# Designing a minibinder against serine acetyltransferase

The target is a serine acetyltransferase from the Terrabacteria group: MVRDYDPSVTSNLQVILTYSGLHAVWFYRLSHKLWKRKLHLAAQCISQFARVWTGVEIHPAAKIGKRLLIDHGTGVIIGETAIIGDDVVIYQGVTLGGVDNQPGRRHPRIGNKVFIGAGAAVLGAITVGDGAKVGALALVLKDVPAEHTAVGNPARFIPPKNR

The starting binder has 85 residues: SEEEFKEALRKFLGDDEAFDEFEAEFQEAIDEGDDEKHREVFNKYFAGLSLDKRVEFMKAVVKIFAEGDDELAEAFLAFLERLRQ

The two are predicted to dock like this:
């Protein structure tokens, strides 16, 4: 991620300082590396410092693919056993959380190219299929089929437009 | 290494007793997997610390753990220094 930006120190620094979501993902990549090396204390310290500075909490154990974009800021929470694919966009106030403290996977799996609107909560060991969209403030408690749109609280699913 | 990180943390907290208490409480919260307890423990020991101290601690952490990627380390260190200014 860092290597893909303009090598100009001033230009890269300005982008880094103005985008809280980019900072959160950067700190996550470091903390995840440490978590995989079983350095859990250090990994969580980094994650907690990042939370204080960015307003975004990403558990070091979460498995996050390439090019995650956290857009429009803060209040995002991504839980310990969450799995996120490539090219996902998450808006402010989104929670990828558990509904209980069961052992094992208890947080959502998010597919590739999913969009999750502001304030939505996706809870439990459910799957949001590739290309799905989650509407703002939606409460998602069940699997979302690929390319469907989940809306409402509790969410219901709308098939893709071209069908 | 983990030893280097713990030594940096001990210096940062300035008190061997505070370090021992933090390590025990934070590790317990981590092991329990409670989404909120680790936040509470972290805030207990770090919420009252100045921005300068927090920046210097995180710079030390970056230097310990970002080995092998000098460009990434430099970016993090620059970011941390700018937070102080």
């Amino acid at each position: 991620m860092v290597r893909d930006y303009d090598p100009s120190v001033t230009s890269n620094l300005q982008v880094i300082l103005t985008y809280s979501g980019l900072h959160a993902v950067w700190f996550y990549r470091l903390s995840h590396k440490l978590w995989k090396r079983k350095l859990h204390l250090a990994a969580q310290c980094i994650s907690q410092f990042a939370r204080v500075w960015t307003g975004v909490e990403i558990h070091p154990a979460a498995k996050i693919g390439k090019r995650l974009l956290i857009d429009h800021g803060t209040g995002v929470i991504i839980g310990e056993t969450a799995i996120i694919g490539d090219d996902v966009v998450i808006y402010q106030g989104v929670t990828l959380g558990g509904v209980d403290n069961q052992p094992g996977r208890r947080h959502p799996r998010i597919g590739n190219k999913v969009f999750i609107g502001a304030g939505a909560a996706v809870l439990g060991a459910i799957t949001v299929g590739d290309g799905a969209k989650v509407g703002a403030l939606a409460l998602v408690l069940k699997d979302v089929p690929a390319e469907h749109t989940a809306v409402g609280n509790p969410a219901r699913f709308i098939p893709p437009k071209n069908r | 290494s983990e030893e280097e990180f713990k030594e940096a943390l001990r210096k940062f907290l300035g008190d061997d007793e505070a370090f021992d208490e933090f390590e025990a409480e934070f590790q317990e919260a981590i092991d329990e997997g409670d989404d909120e307890k680790h936040r509470e423990v972290f805030n207990k020991y770090f919420a009252g610390l100045s921005l300068d101290k927090r920046v210097e601690f995180m710079k030390a952490v970056v230097k310990i753990f970002a080995e092998g990627d000098d460009e990434l380390a430099e970016a993090f260190l620059a970011f941390l220094e700018r937070l102080r200014q």

The site is largely helical. On the target, Trp26, Phe27, Leu41, Cys45, Phe49 and Trp53 offer nonpolar surface, with polar Gln44, Gln48, Arg51 and Glu57 alongside. All structures and binding effects here are computed estimates, untested by experiment.

## 1. Candidate I30A, F42Y

In silico, the I30A, F42Y variant's affinity declines relative to the starting design. In helix 2, Ile30 rests against the target's Trp35, His40, Leu41 and Gln44, whereas alanine only grazes Gln44. In helix 3, Tyr42 keeps phenylalanine's contacts with target Gln48 and Phe49 and adds Val52. Lost packing at position 30 is the likelier cause, though the substitutions are not separated.

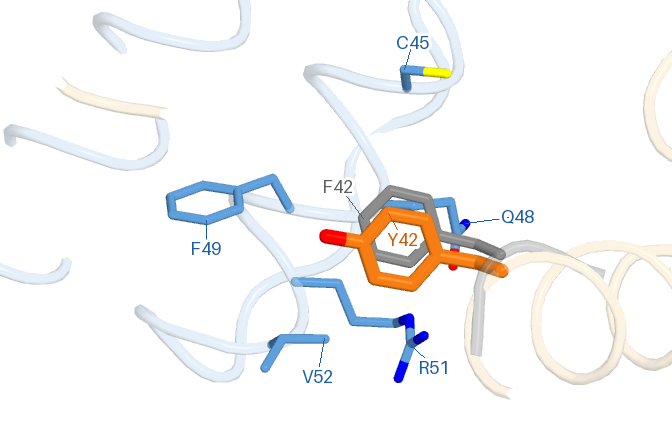
F42Y near target Gln48, Phe49 and Val52, with the old side chain gray, the new one orange and target residues blue. These views use one predicted model apiece and draw its polar contacts as dashes; some don't hold up in repeat predictions, and the text doesn't count them.

## 2. Candidate F26W, G33D

Due to F26W and G33D, the predicted interaction is severely undermined. Phe26 in helix 2 ordinarily lies against target Leu41, Gln44 and Cys45, and the backbone of loop residue Gly33 hydrogen-bonds to target Arg106. The variant cannot be placed reliably. Tryptophan may be too bulky, or aspartate may strain a loop shaped around glycine.

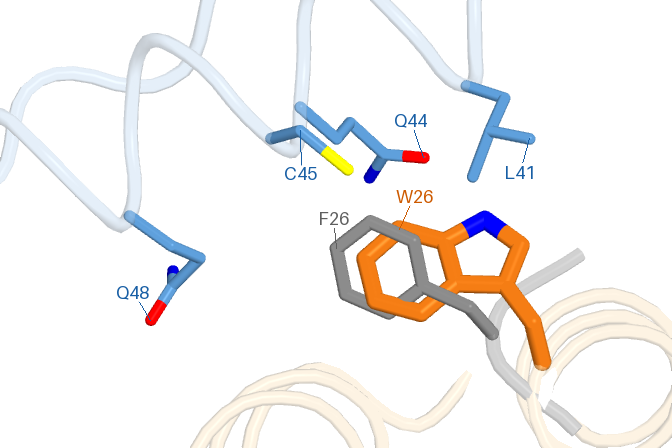
F26W beside target Leu41, Gln44 and Cys45.

## 3. Candidate R54Q

With R54Q, modeled binding rises sharply. Arg54 in helix 4 leans on target Phe49 and Trp53. Glutamine keeps the Phe49 contact and hydrogen-bonds to Trp53, while binder Phe12 and Phe76 reach target Phe49 and Leu30, respectively. A shorter, neutral amide plausibly suits this aromatic patch better than a long, charged side chain. This candidate becomes the running best, and R54Q carries forward.

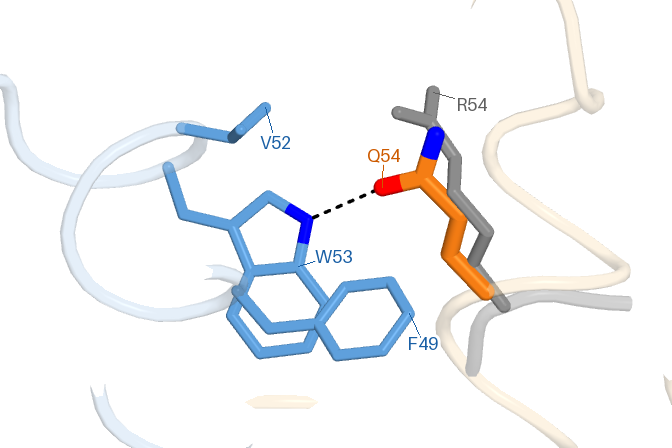
R54Q beside target Phe49 and Trp53.

## 4. Candidate D35N, V61Y

After D35N and V61Y, the binder is predicted to hold the target far more loosely than the running best does. Asp35 in helix 3 had hydrogen-bonded to target His107, and Val61 in helix 4 had touched target Ile46. No dependable complex emerges, so we can only speculate that tyrosine overfills valine's space or that aspartate's charge matters.

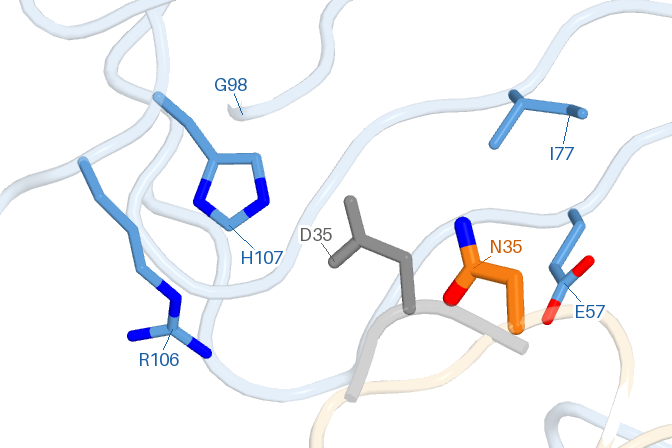
D35N near target Glu57, Arg106 and His107.

## 5. Candidate R39Y

For the R39Y variant, predicted affinity falls steeply, and its placement on the target is uncertain. Arg39 in helix 3 forms a salt bridge with target Glu57 and lies against target Arg51, despite their like charges. Tyrosine removes that repulsion but also the bridge, and adds a rigid ring. The bridge, or arginine's flexibility, appears worth the electrostatic cost.

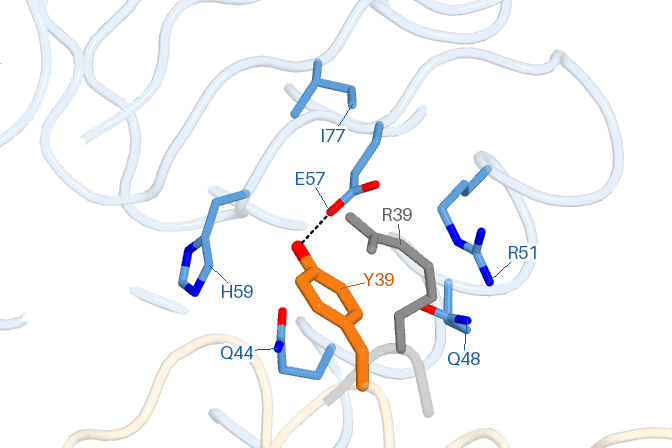
R39Y near target Arg51 and Glu57.

## 6. Candidate D35Q, F65L

In silico, the D35Q, F65L variant's affinity drops far below the running best's. Gln35 trades aspartate's hydrogen bond with target His107 for one with Glu57, while binder His38 loses its own bond to Glu57. In helix 4, Leu65 keeps target Leu34 but no longer reaches Ala42. Either the rearranged polar network or the thinner packing could be responsible.

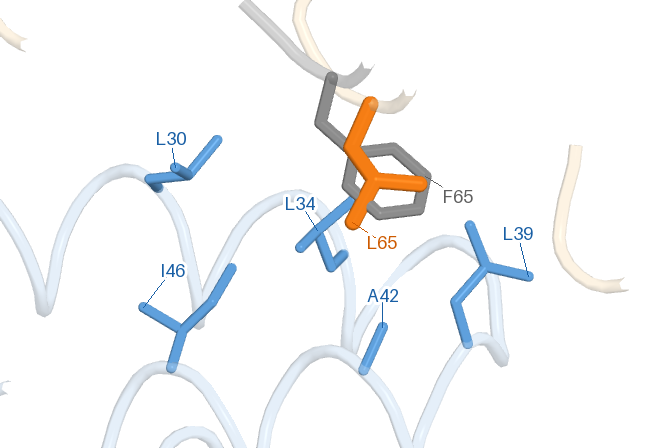
F65L near target Leu34 and Ala42.

## 7. Candidate F22L, Q27S

Due to F22L and Q27S, both in helix 2, the modeled interaction is weakened. Phe22 touches target Cys45, and Gln27 brushes target His40 and Leu41, but neither smaller replacement keeps a lasting contact. Binder Phe26 also loses Cys45, and Ile30 loses Leu41, suggesting that this helix needs some bulk to stay seated.

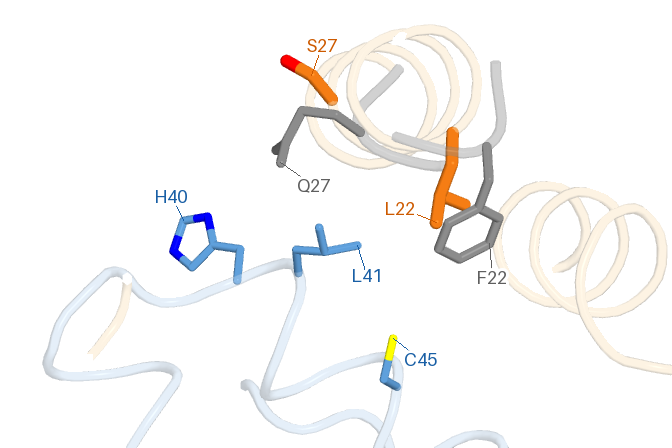
F22L and Q27S near target His40, Leu41 and Cys45.

## 8. Candidate A75L

With A75L, predicted binding holds about steady. Alanine and leucine at this helix 5 position both touch target Trp26, so the extra carbons find no new partner. Binder Phe12 loses target Phe49 without evident cost. The running best keeps Ala75.

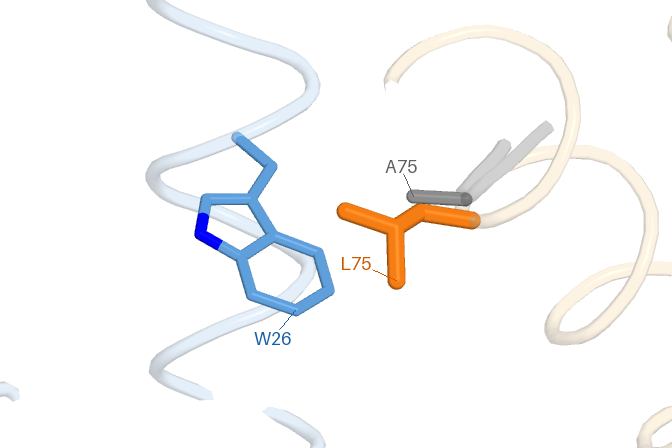
A75L beside target Trp26.

## 9. Candidate D34P

After D34P, the binder is expected to hold on more loosely than the running best does. Both residues at this loop position only skim target Asn101, but the neighbors shift. Binder Gly33 loses its backbone hydrogen bond to target Arg106, while Asp35 gains a salt bridge there and comes close to the like-charged target Glu80. Proline's rigidity may reshape the loop unfavorably, though these mixed changes identify no single cause.

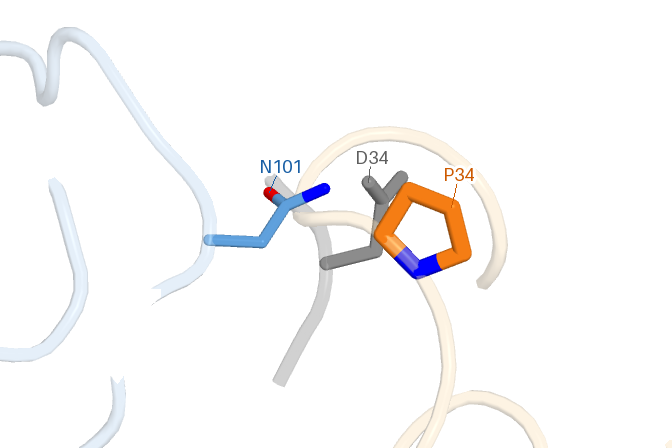
D34P beside target Asn101.

## 10. Candidate M58Q

For the M58Q variant, computed affinity falls sharply. Met58 in helix 4 nestles among target Ile46, Phe49 and Trp53, whereas glutamine retains only Phe49. Binder His38 also loses its bond to target Glu57. Glutamine is similar to methionine in length, but its amide is costly to bury among nonpolar groups, which probably explains the drop.

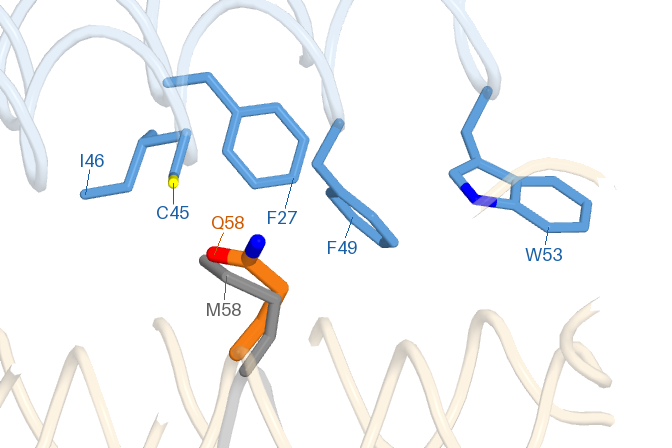
M58Q among target Ile46, Phe49 and Trp53.

## 11. Candidate F42L, F79V

In silico, the F42L, F79V variant's affinity declines greatly, and no trustworthy binding arrangement is found. Phe42 had covered target Gln48 and Phe49, while Phe79 in helix 5 had met target His23 and Phe27. Shrinking both rings likely leaves gaps in separate parts of the interface, but their individual costs are unknown.

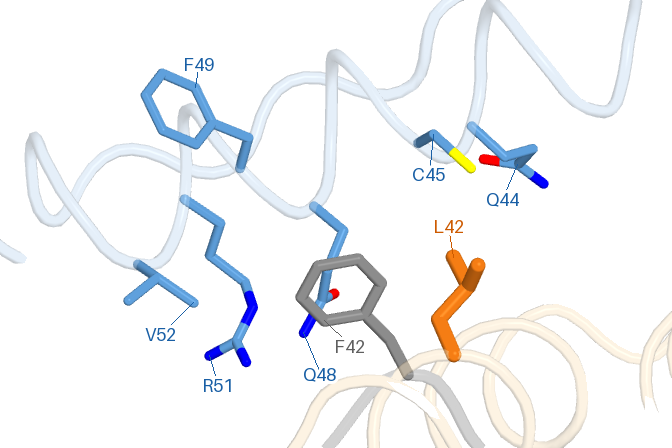
F42L near target Gln48 and Phe49.

## 12. Candidate F26Y

Due to F26Y, the predicted interaction is badly undermined. Tyrosine keeps target Leu41 and Gln44 but loses Cys45, and binder Ile30 comes away from target Trp35, His40 and Leu41. The only chemical difference is a hydroxyl, so the site seems closely matched to phenylalanine, with a misfit here unsettling the next turn of the helix.

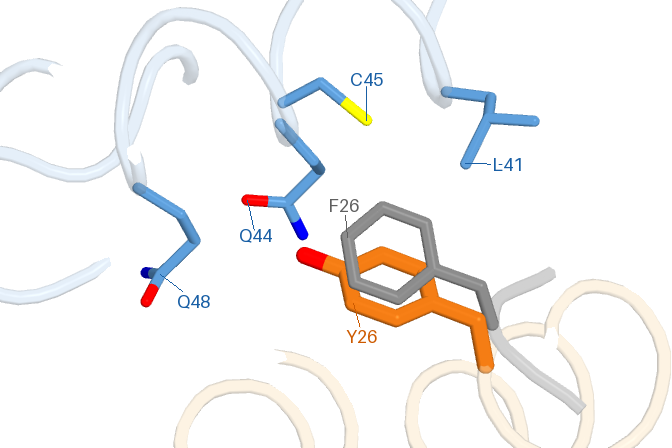
F26Y beside target Leu41, Gln44 and Cys45.

## 13. Candidate F26I, Q54E

With F26I and Q54E, modeled binding drops steeply. Ile26 reaches only target Leu41, and binder Ile30 loses target Trp35 and Leu41. Glu54 preserves glutamine's contact with target Phe49 and hydrogen bond to Trp53. This points toward another poor fit at position 26, although the new negative charge could also contribute.

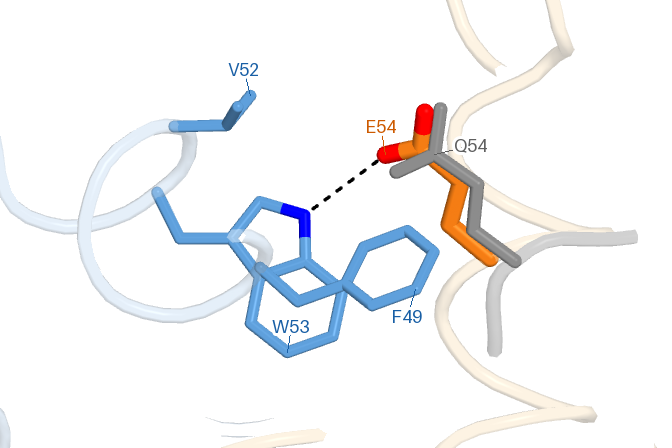
Q54E beside target Phe49 and Trp53.

## 14. Candidate D35F

After D35F, the binder's predicted hold is much looser than the running best's. Phenylalanine touches target Glu57, His59 and Ile77 but gives up aspartate's hydrogen bond to His107. Binder His38 loses its Glu57 bond, as it does in the D35Q, F65L candidate. Added packing apparently cannot repay the disruption of this polar region.

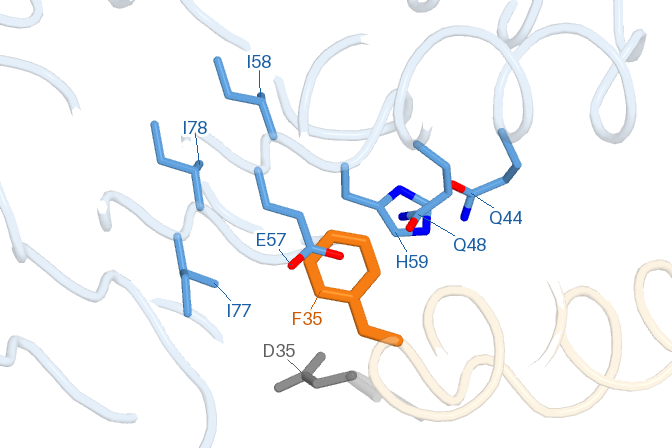
D35F near target Glu57, His59 and Ile77.

## 15. Candidate A66L, F76L

For the A66L, F76L variant, predicted affinity rises. Loop residue Ala66 has no persistent partner, but leucine reaches target Leu30. In helix 5, Leu76 keeps phenylalanine's contacts with target Trp26, Phe27 and Leu30, and binder Leu72 now meets target Trp26 and Arg29. Fuller nonpolar coverage plausibly outweighs the loss of the Gly33 backbone bond to target Arg106, though neither substitution can be credited alone. Both carry forward.

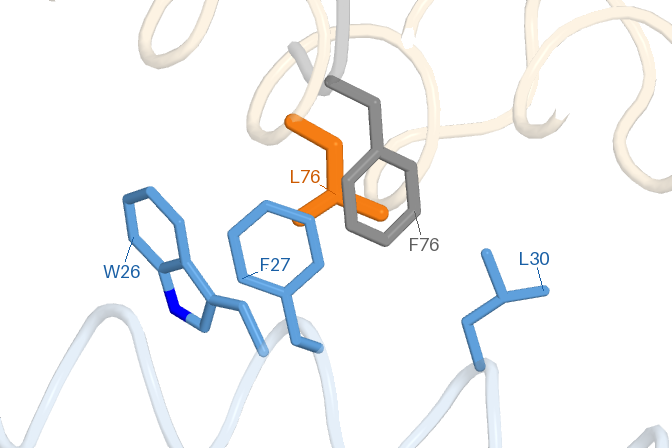
F76L beside target Trp26, Phe27 and Leu30.

## The resulting design

The overall best combines R54Q, A66L and F76L. Its interface is modeled with confidence, and it is predicted to bind far better than the starting design.

Its sequence is: SEEEFKEALRKFLGDDEAFDEFEAEFQEAIDEGDDEKHREVFNKYFAGLSLDKQVEFMKAVVKIFLEGDDELAEALLAFLERLRQ

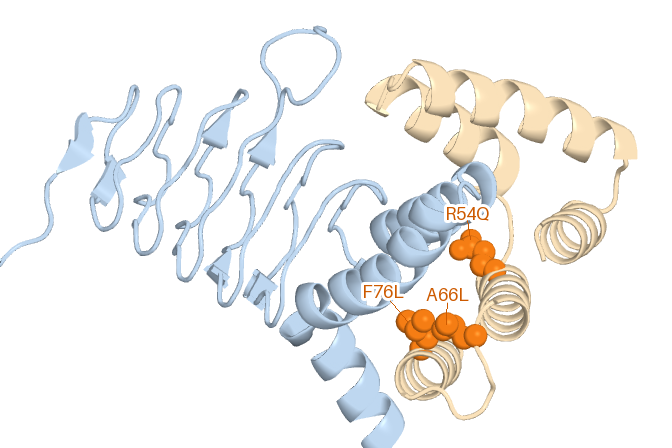
The final complex, with the target pale blue, the binder pale orange and side chains that differ from the start as orange spheres.

## What this target wants

The predictions favor close-fitting nonpolar side chains along the target's helices. The clearest cases are binder Phe26 against target Leu41, Gln44 and Cys45, and binder Met58 among target Ile46, Phe49 and Trp53. Paired substitutions give less direct support for keeping binder Phe22, Ile30, Phe42, Val61, Phe65 and Phe79, and for leucines at 66 and 76 around target Leu30.

Among polar positions, the models prefer a neutral glutamine at binder position 54, hydrogen-bonded to target Trp53. They also favor binder Arg39 paired with target Glu57, and keeping binder Asp35. Every candidate that loses the bond between binder His38 and target Glu57 fares worse, which suggests preserving it.

The predictions argue against a hydroxyl on the ring at binder position 26, an amide at 58, proline at 34, and aromatic replacements at 35 or 39. Extra bulk alone, as at position 75, brings no expected gain.